# Substitutions in a minibinder against phosphopantetheine adenylyltransferase

Target, phosphopantetheine adenylyltransferase from Campylobacterales: MKKVVYSGTFDPMTRGHINIVERALEFFGSITIAVAESKEKKPMFSLQERVELSKISLSHLNNIEVKPFYGLLVEFLKENETKFIIRGLRNGVDFEYERDMHYANKSIFNNIETIYLNSKLGDSFVSSSVVRTILRYGGDVSHLVPKKVFENEIFQKRVLK

Starting minibinder, 63 residues: GSYSFEFKYSPEELKEVREFLLKSMKNLKGSKEKFIEEILEEFKEIFSEDDFKYFYENILFKN

Predicted complex (target, then binder):
Amino acid sequence: MKKVVYSGTFDPMTRGHINIVERALEFFGSITIAVAESKEKKPMFSLQERVELSKISLSHLNNIEVKPFYGLLVEFLKENETKFIIRGLRNGVDFEYERDMHYANKSIFNNIETIYLNSKLGDSFVSSSVVRTILRYGGDVSHLVPKKVFENEIFQKRVLK
Amino acid sequence: GSYSFEFKYSPEELKEVREFLLKSMKNLKGSKEKFIEEILEEFKEIFSEDDFKYFYENILFKN
């Protein structure tokens, strides 16, 4: 009945994202992961790569769908016949949260319902950006992503030797 | 302090962040100094100013 969307760039999906999905499944029977086409100049992983790595990240879970989307999140919601999204809240003020609320809720789709789940501290500092920075410097990220993700050929292409 | 909301992390939580960084820094290929600078900019978006100062002064380098 109730479809819920969790959106992001997931470049790559982190243990914080995975934890949010796991906890959301306790309240909702199924979740669609909406992987956004990045408007940023240089995503580390292509859209298809991010979809695939996200599927692997969530392979221990049932009732998960992972889809790319282009353009606006509200159009994705309409196409998937839902008004519900999930957002993770980190400890502290989240600049992106304020911007997302401003653009998504008020100007385009008044019916959207946002559900917030608090992130655990241990997950808050492990962002996709932090993972990408460690990778760029040849650091070790094996403790930051699932073993299956780390061992995957897509991910390994970004591990410096 | 002011009208803003501030989080406080325990010393134990901040030590976990340090352990995460130390493990991540094994066999770095680039400048350690530049790496730390970039990571700290990421952390400023997560930590309050007070927690960041405490982390930087008392935890990160383990005096």
């Amino acid at each position: 009945m109730k479809k819920v969307v969790y959106s992001g760039t997931f470049d790559p999906m982190t243990r914080g994202h995975i934890n949010i999905v796991e906890r959301a499944l306790e309240f909702f029977g199924s979740i669609t992961i909406a992987v956004a086409e990045s408007k940023e100049k240089k995503p580390m992983f292509s859209l298809q790569e991010r979809v695939e790595l996200s599927k692997i990240s969530l392979s221990h879970l049932n009732n998960i769908e992972v889809k790319p989307f282009y353009g606006l999140l509200v159009e994705f919601l309409k196409e998937n016949e839902t008004k519900f999204i999930i957002r993770g809240l980190r400890n502290g003020v989240d600049f992106e949260y304020e911007r997302d609320m401003h653009y998504a809720n008020k100007s385009i789709f008044n019916n959207i319902e946002t559900i917030y789940l608090n992130s655990k501290l241990g997950d808050s500092f492990v962002s996709s950006s932090v993972v990408r920075t460690i990778l760029r410097y040849g650091g070790d990220v094996s403790h930051l992503v699932p073993k299956k993700v780390f061992e995957n050929e897509i991910f390994q292409k970004r591990v410096l030797k | 302090g002011s009208y803003s909301f501030e989080f406080k992390y325990s010393p134990e939580e901040l030590k976990e962040v340090r352990e995460f960084l130390l493990k991540s820094m094994k066999n770095l290929k680039g400048s350690k100094e530049k790496f730390i600078e970039e990571i700290l900019e990421e952390f400023k978006e997560i930590f309050s100013e007070d927690d960041f100062k405490y982390f930087y002064e008392n935890i990160l380098f383990k005096n």

The site runs mainly from Leu121 to Leu144 of the target, with Asn91 nearby. It mixes hydrophobic side chains (Phe125, Val130, Ile134, Tyr137) with polar ones (Ser129, Arg136, Asp140, His143), and the binder covers it with two helices and adjoining loops. All structures and binding effects here are computed predictions, not measurements.

Each candidate is compared with the working design, the best so far. Substitutions are always in the binder, and residues numbered above 63 belong to the target.

## Candidate 1

With arginine in place of Lys29, tryptophan in place of Lys34 and arginine in place of Glu38, the candidate scores far below the starting design. Arg29 gains a hydrogen bond to the Lys161 backbone, but Trp34 only grazes Tyr137. Position 38 loses its salt bridge to Arg136 and its hydrogen bond to Tyr137. A positive charge beside Arg136 is a plausible cause, though it is not isolated.

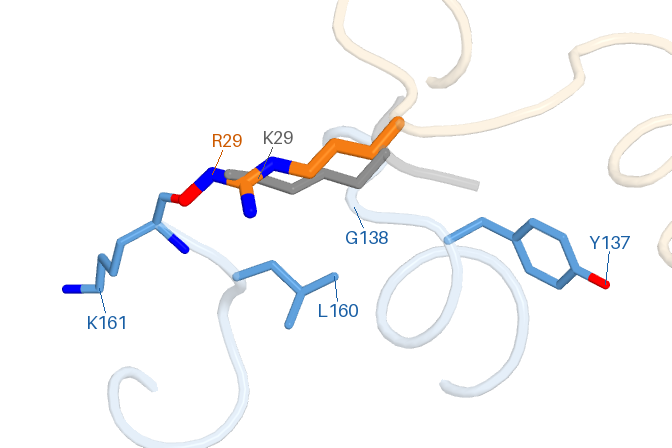
Arginine in place of Lys29 near Tyr137, Gly138, Leu160 and Lys161, with the old side chain gray, the new one orange and target residues blue. Throughout, dashed lines are the polar contacts of just the one model drawn; the text follows the consensus of the predictions, so the two can differ.

## Candidate 2

Phenylalanine in place of Glu13, tryptophan in place of Phe35 and isoleucine in place of Glu42 underperform heavily in silico. The originals meet Leu121, the Thr133/Ile134/Tyr137 patch and Ser129/Val130, respectively. The new complex cannot be modelled reliably, so contacts offer no explanation.

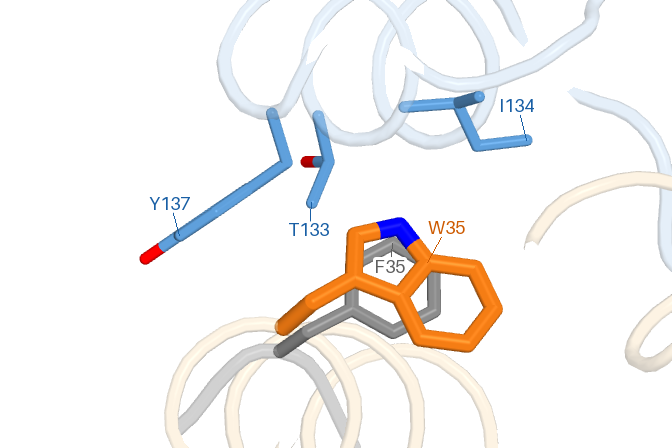
Tryptophan in place of Phe35, with target Thr133, Ile134 and Tyr137.

## Candidate 3

Valine in place of Ile46 scores about level with the working design. The shorter branched side chain still rests against Ser124 and Phe125, so the extra carbon appears dispensable. Isoleucine stays for now.

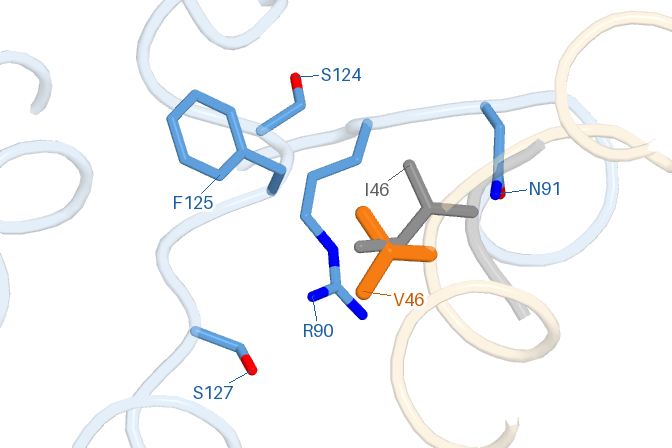
Valine in place of Ile46, near target Ser124 and Phe125.

## Candidate 4

Methionine in place of Phe7, aspartate in place of Glu13 and alanine in place of Lys29 make no clear difference and are not kept. Position 7 leaves Asn91, while Asp13 still meets Leu121. Ala29 gives up Gly138 and Leu160 but retains the backbone hydrogen bond to Tyr137, which needs no long side chain.

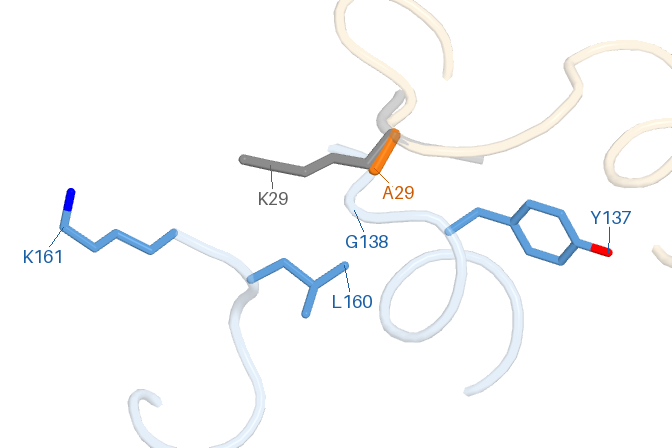
Alanine in place of Lys29, near target Tyr137, Gly138 and Leu160.

## Candidate 5

This candidate has methionine in place of Glu13, leucine in place of Val17 and threonine in place of Glu42, and it underperforms. Met13 extends to Phe125, which Leu17 also touches. However, Thr42 drops the hydrogen bond to Ser129, and binder Phe7 and Tyr9 lose Asn91 and Leu121. These losses may outweigh the added hydrophobic contact.

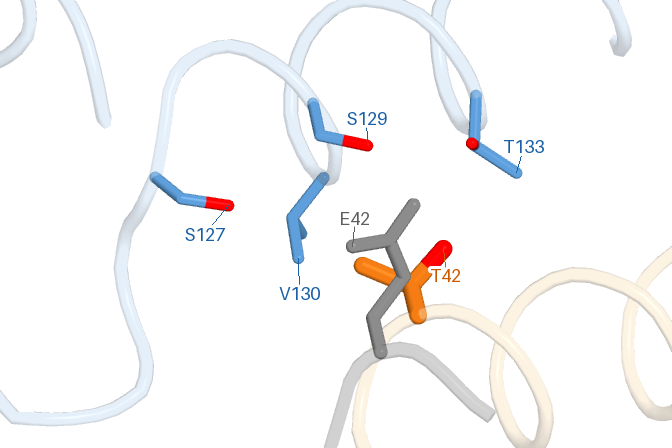
Threonine in place of Glu42, near target Ser129 and Val130.

## Candidate 6

Tyrosine in place of Glu16, histidine in place of Lys23 and asparagine in place of Glu42 score below the working design. Previously unengaged, position 16 now reaches the target's Arg15 and Phe125, and His23 hydrogen-bonds to Asp140. Against these gains, Asn42 touches Ser129 without the former hydrogen bond, and the backbone of binder Phe20 loses its bond to His143.

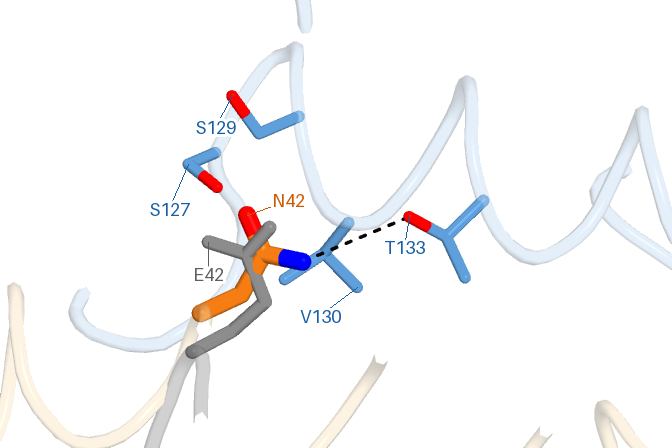
Asparagine in place of Glu42, near target Ser129 and Val130.

## Candidate 7

Serine in place of Phe20, phenylalanine in place of Leu28 and serine in place of Ile39 score far lower. Phe28 adds contact with Gly139. Ser20 gains a hydrogen bond to His143 but loses Val126 and Leu144, Ser39 hardly reaches Thr133, and the binder shifts on the target. Two small polar side chains probably leave the hydrophobic surface poorly covered.

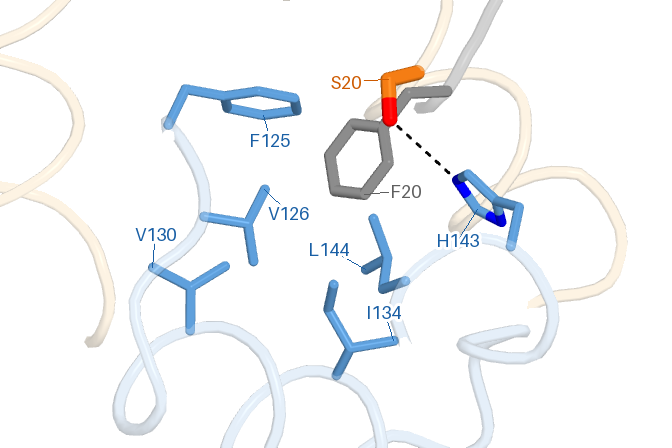
Serine in place of Phe20, near target Phe125, Val126, His143 and Leu144.

## Candidate 8

Methionine in place of Phe20 outperforms the working design in silico and is carried forward. Met20 keeps the Leu144 contact and the backbone hydrogen bond to His143. It gives up Val126 and Phe125, while binder Tyr9 now reaches Phe125. A flexible hydrophobic chain may fit this spot more easily than a rigid ring.

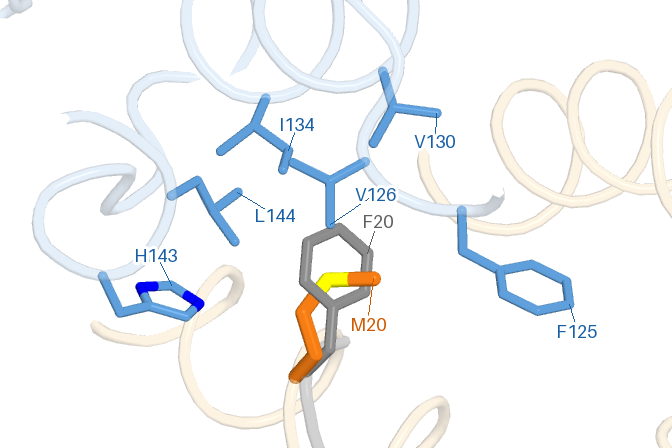
Methionine in place of Phe20, near target Phe125, Val126, His143 and Leu144.

## Candidate 9

With tyrosine in place of Phe43, phenylalanine in place of Ile46 and tyrosine in place of Phe47, the design underperforms. All three still touch Phe125, and Tyr43 adds a hydrogen bond to its backbone and contact with Val130. Binder positions 45 and 46, however, lose their backbone hydrogen bonds to Asn91, perhaps because the added bulk crowds the end of helix 2.

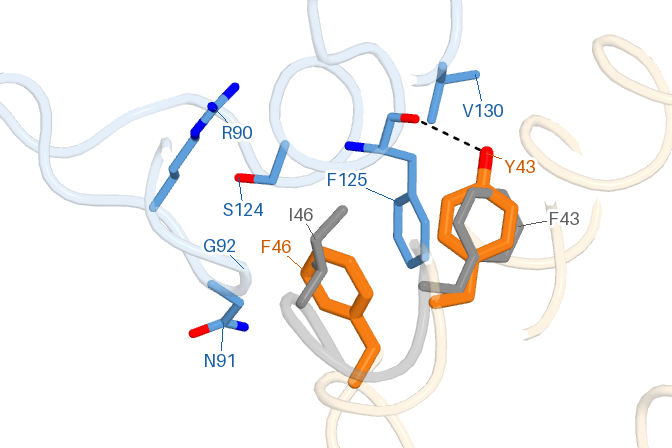
Phenylalanine in place of Ile46 and tyrosine in place of Phe43, near target Asn91, Ser124, Phe125 and Val130.

## Candidate 10

Histidine in place of Phe35 scores far below the working design. Phenylalanine spans Thr133, Ile134 and Tyr137, whereas the smaller, more polar ring keeps only Tyr137. Nearby, binder Lys34 loses Tyr137 and Glu38 loses its salt bridge to Arg136. Phe35 therefore seems both to cover the patch and to position its neighbors.

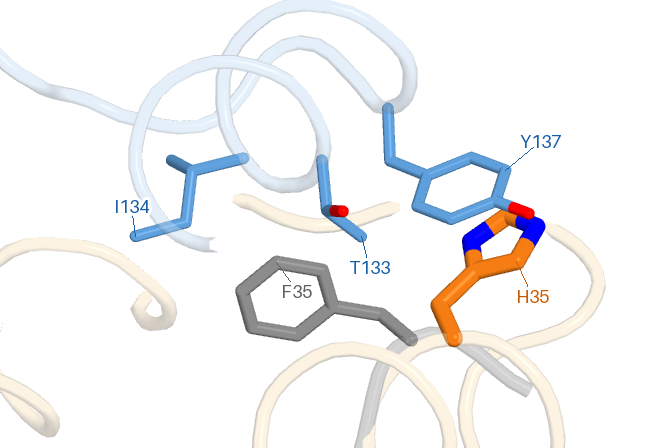
Histidine in place of Phe35, with target Thr133, Ile134 and Tyr137.

## Candidate 11

Histidine in place of Phe5, threonine in place of Ile39 and serine in place of Ile46 underperform by a wide margin. Position 5 had little contact to lose. Thr39 leaves Val130 and only brushes Thr133, while Ser46 keeps Phe125 but loses Ser124 and the backbone bond to Asn91. Reduced hydrophobic bulk along helix 2 is the likely cost.

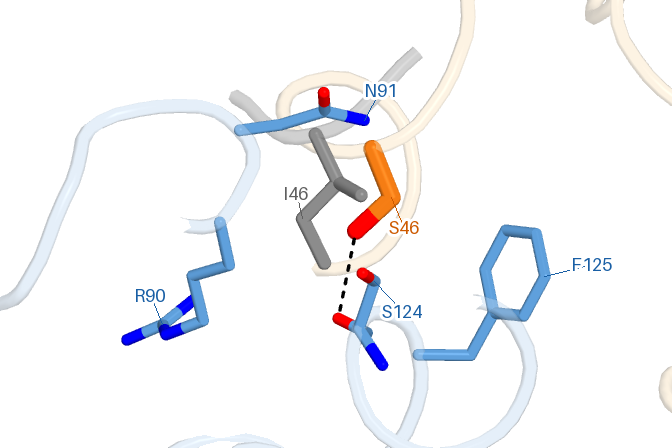
Serine in place of Ile46, near target Asn91, Ser124 and Phe125.

## Candidate 12

The candidate with tryptophan in place of Phe7, leucine in place of Val17 and leucine in place of Ile46 scores about the same and is set aside. Position 7 has no lasting target contact before or after. Both leucines maintain hydrophobic contact with Phe125, which may be why losing the Ser124 and Asn91 contacts is tolerated.

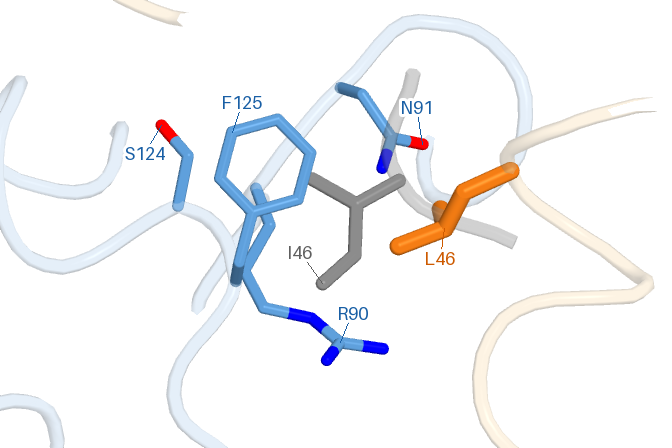
Leucine in place of Ile46, near target Asn91, Ser124 and Phe125.

## Candidate 13

Leucine in place of Phe5, methionine in place of Phe7 and methionine in place of Glu45 leave the score essentially unchanged, so the working design stands. Positions 5 and 7 lie largely off the target. Met45 trades the backbone bond to Asn91 for glancing contact with Gly92 and Val93, suggesting that this bond is not decisive.

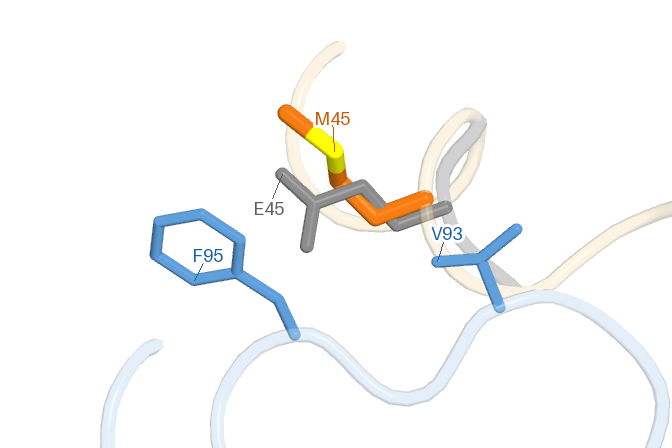
Methionine in place of Glu45, with target Val93 and Phe95.

## Candidate 14

Glycine in place of Val17 underperforms in silico. Without a side chain, the position scarcely meets Phe125. Binder Ile46 also loses that ring, although binder Phe55 moves into contact. Valine probably helps organize the hydrophobic cluster there, and glycine may also destabilize helix 1.

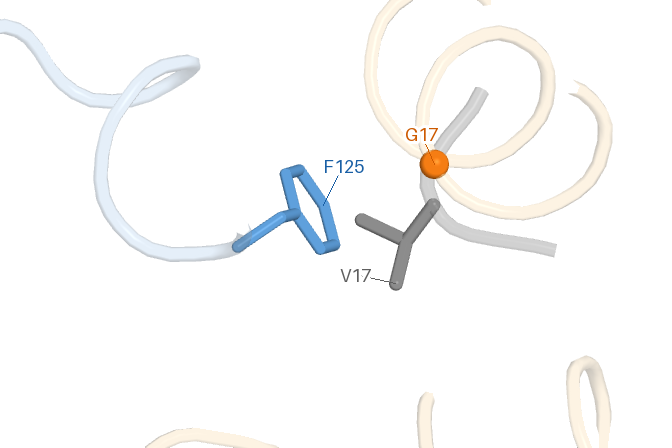
Glycine in place of Val17, beside target Phe125.

## Candidate 15

Tryptophan in place of Ile39 scores far lower. The large ring keeps Val130 but exchanges Thr133 for Phe125. New polar contacts form with Asp140 and Ser127, yet binder Ile46 loses Ser124 and the backbone bonds to Asn91 disappear. The ring seems too bulky to let helix 2 sit as before.

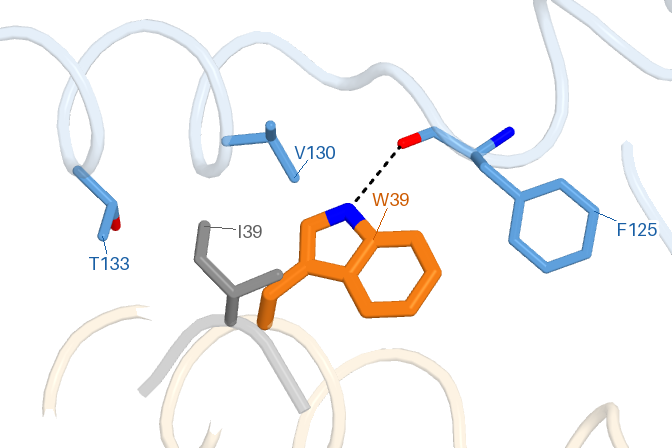
Tryptophan in place of Ile39, with target Phe125, Val130 and Thr133.

## Candidate 16

Glutamate in place of Lys34, leucine in place of Glu42 and valine in place of Ile46 score above the working design, and all three are carried forward. Glu34 still touches Tyr137. Leu42 gives up the Ser129 hydrogen bond but lays a nonpolar chain against Ser129 and Val130. Val46 adds contact with Arg90, which now forms a salt bridge with binder Glu45. Valine alone was neutral in an earlier background, so the gain may come from the other substitutions or from the combination.

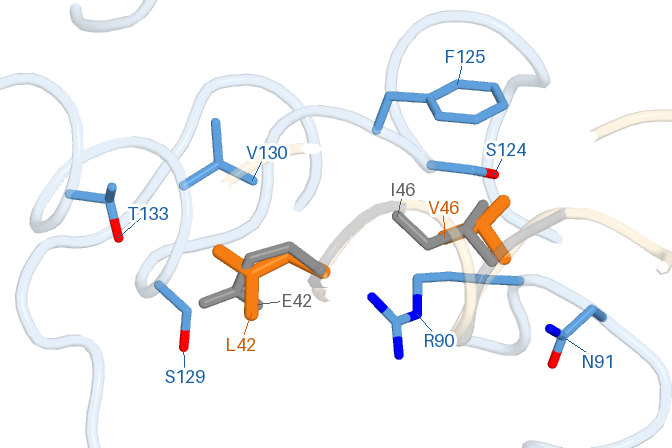
Valine in place of Ile46 and leucine in place of Glu42, near target Arg90, Phe125, Ser129 and Val130.

## Candidate 17

With aspartate in place of Glu13, glutamine in place of Ser24 and isoleucine in place of Leu28, the candidate underperforms. Contacts at positions 13 and 28 hold steady. Gln24 bonds to the Asp140 backbone but lacks serine's main-chain pairing with Asp140 and its hydrogen bond to His143. Binder Met20 and Lys23 also lose their target contacts, suggesting that the longer side chain pushes helix 1 away.

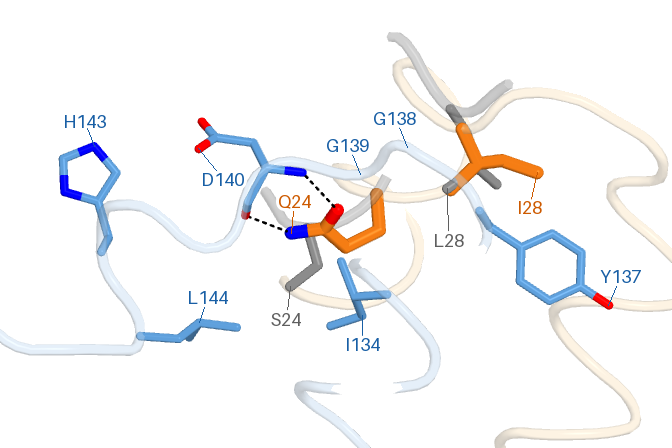
Glutamine in place of Ser24 and isoleucine in place of Leu28, near target Ile134, Tyr137, Asp140 and His143.

## Candidate 18

Phenylalanine in place of Met20, leucine in place of Glu38 and threonine in place of Val46 underperform sharply. Phe20 regains Phe125 but reverses an earlier improvement. Leu38 still touches Thr133 and Tyr137 but cannot make glutamate's salt bridge or hydrogen bond. The more polar Thr46 retains only Ser124, and binder Glu45 loses Arg90. Any of the three could contribute.

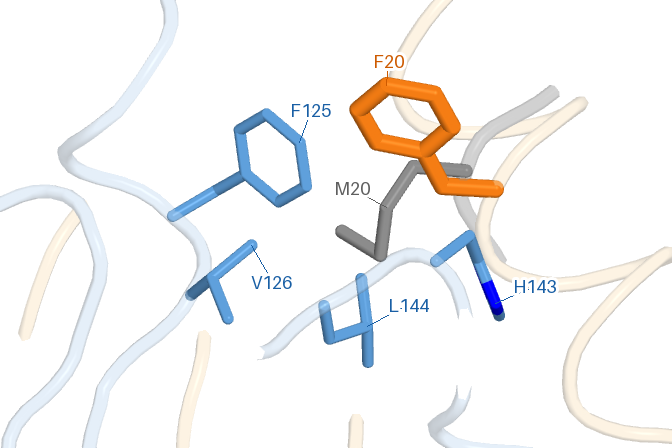
Phenylalanine in place of Met20, with target Phe125, Val126, His143 and Leu144.

## The resulting design

The best design is candidate 16, which differs from the start by Met20, Glu34, Leu42 and Val46. It scores far above the starting design, and its interface is predicted with confidence.

Final sequence: GSYSFEFKYSPEELKEVREMLLKSMKNLKGSKEEFIEEILELFKEVFSEDDFKYFYENILFKN

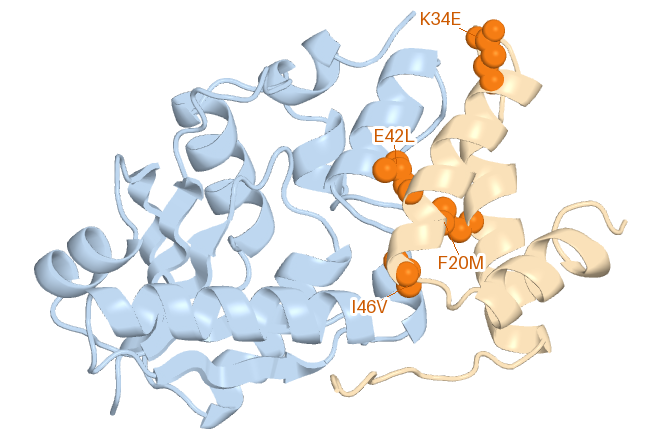
The whole final complex, with the target pale blue, the binder pale orange and the side chains that differ from the start as orange spheres.

## What the target wants from a binder

The predictions favor well-fitted hydrophobic side chains at the center of the site. Single substitutions give the clearest evidence: phenylalanine at binder position 35 against Thr133, Ile134 and Tyr137, isoleucine at 39 against Val130 and Thr133, and methionine at 20 beside Leu144. Around Phe125, they favor modest aliphatic residues, such as valine at 17 and valine or isoleucine at 46, alongside binder Tyr9, Phe43 and Phe47.

Combined substitutions suggest, less firmly, keeping a small serine at 24 for Asp140 and His143, and glutamate at 38 for Arg136 and Tyr137. Leucine at 42 and glutamate at 34 belong to a favorable combination, but neither is tested alone. Positions 5 and 7 and the side chain at 29 appear tolerant.

The predictions disfavor histidine at 35, glycine at 17 and tryptophan at 39, and probably small polar residues at 20, 39 and 46. New contacts do not ensure stronger predicted binding, since several candidates that gain them while disturbing existing ones score lower.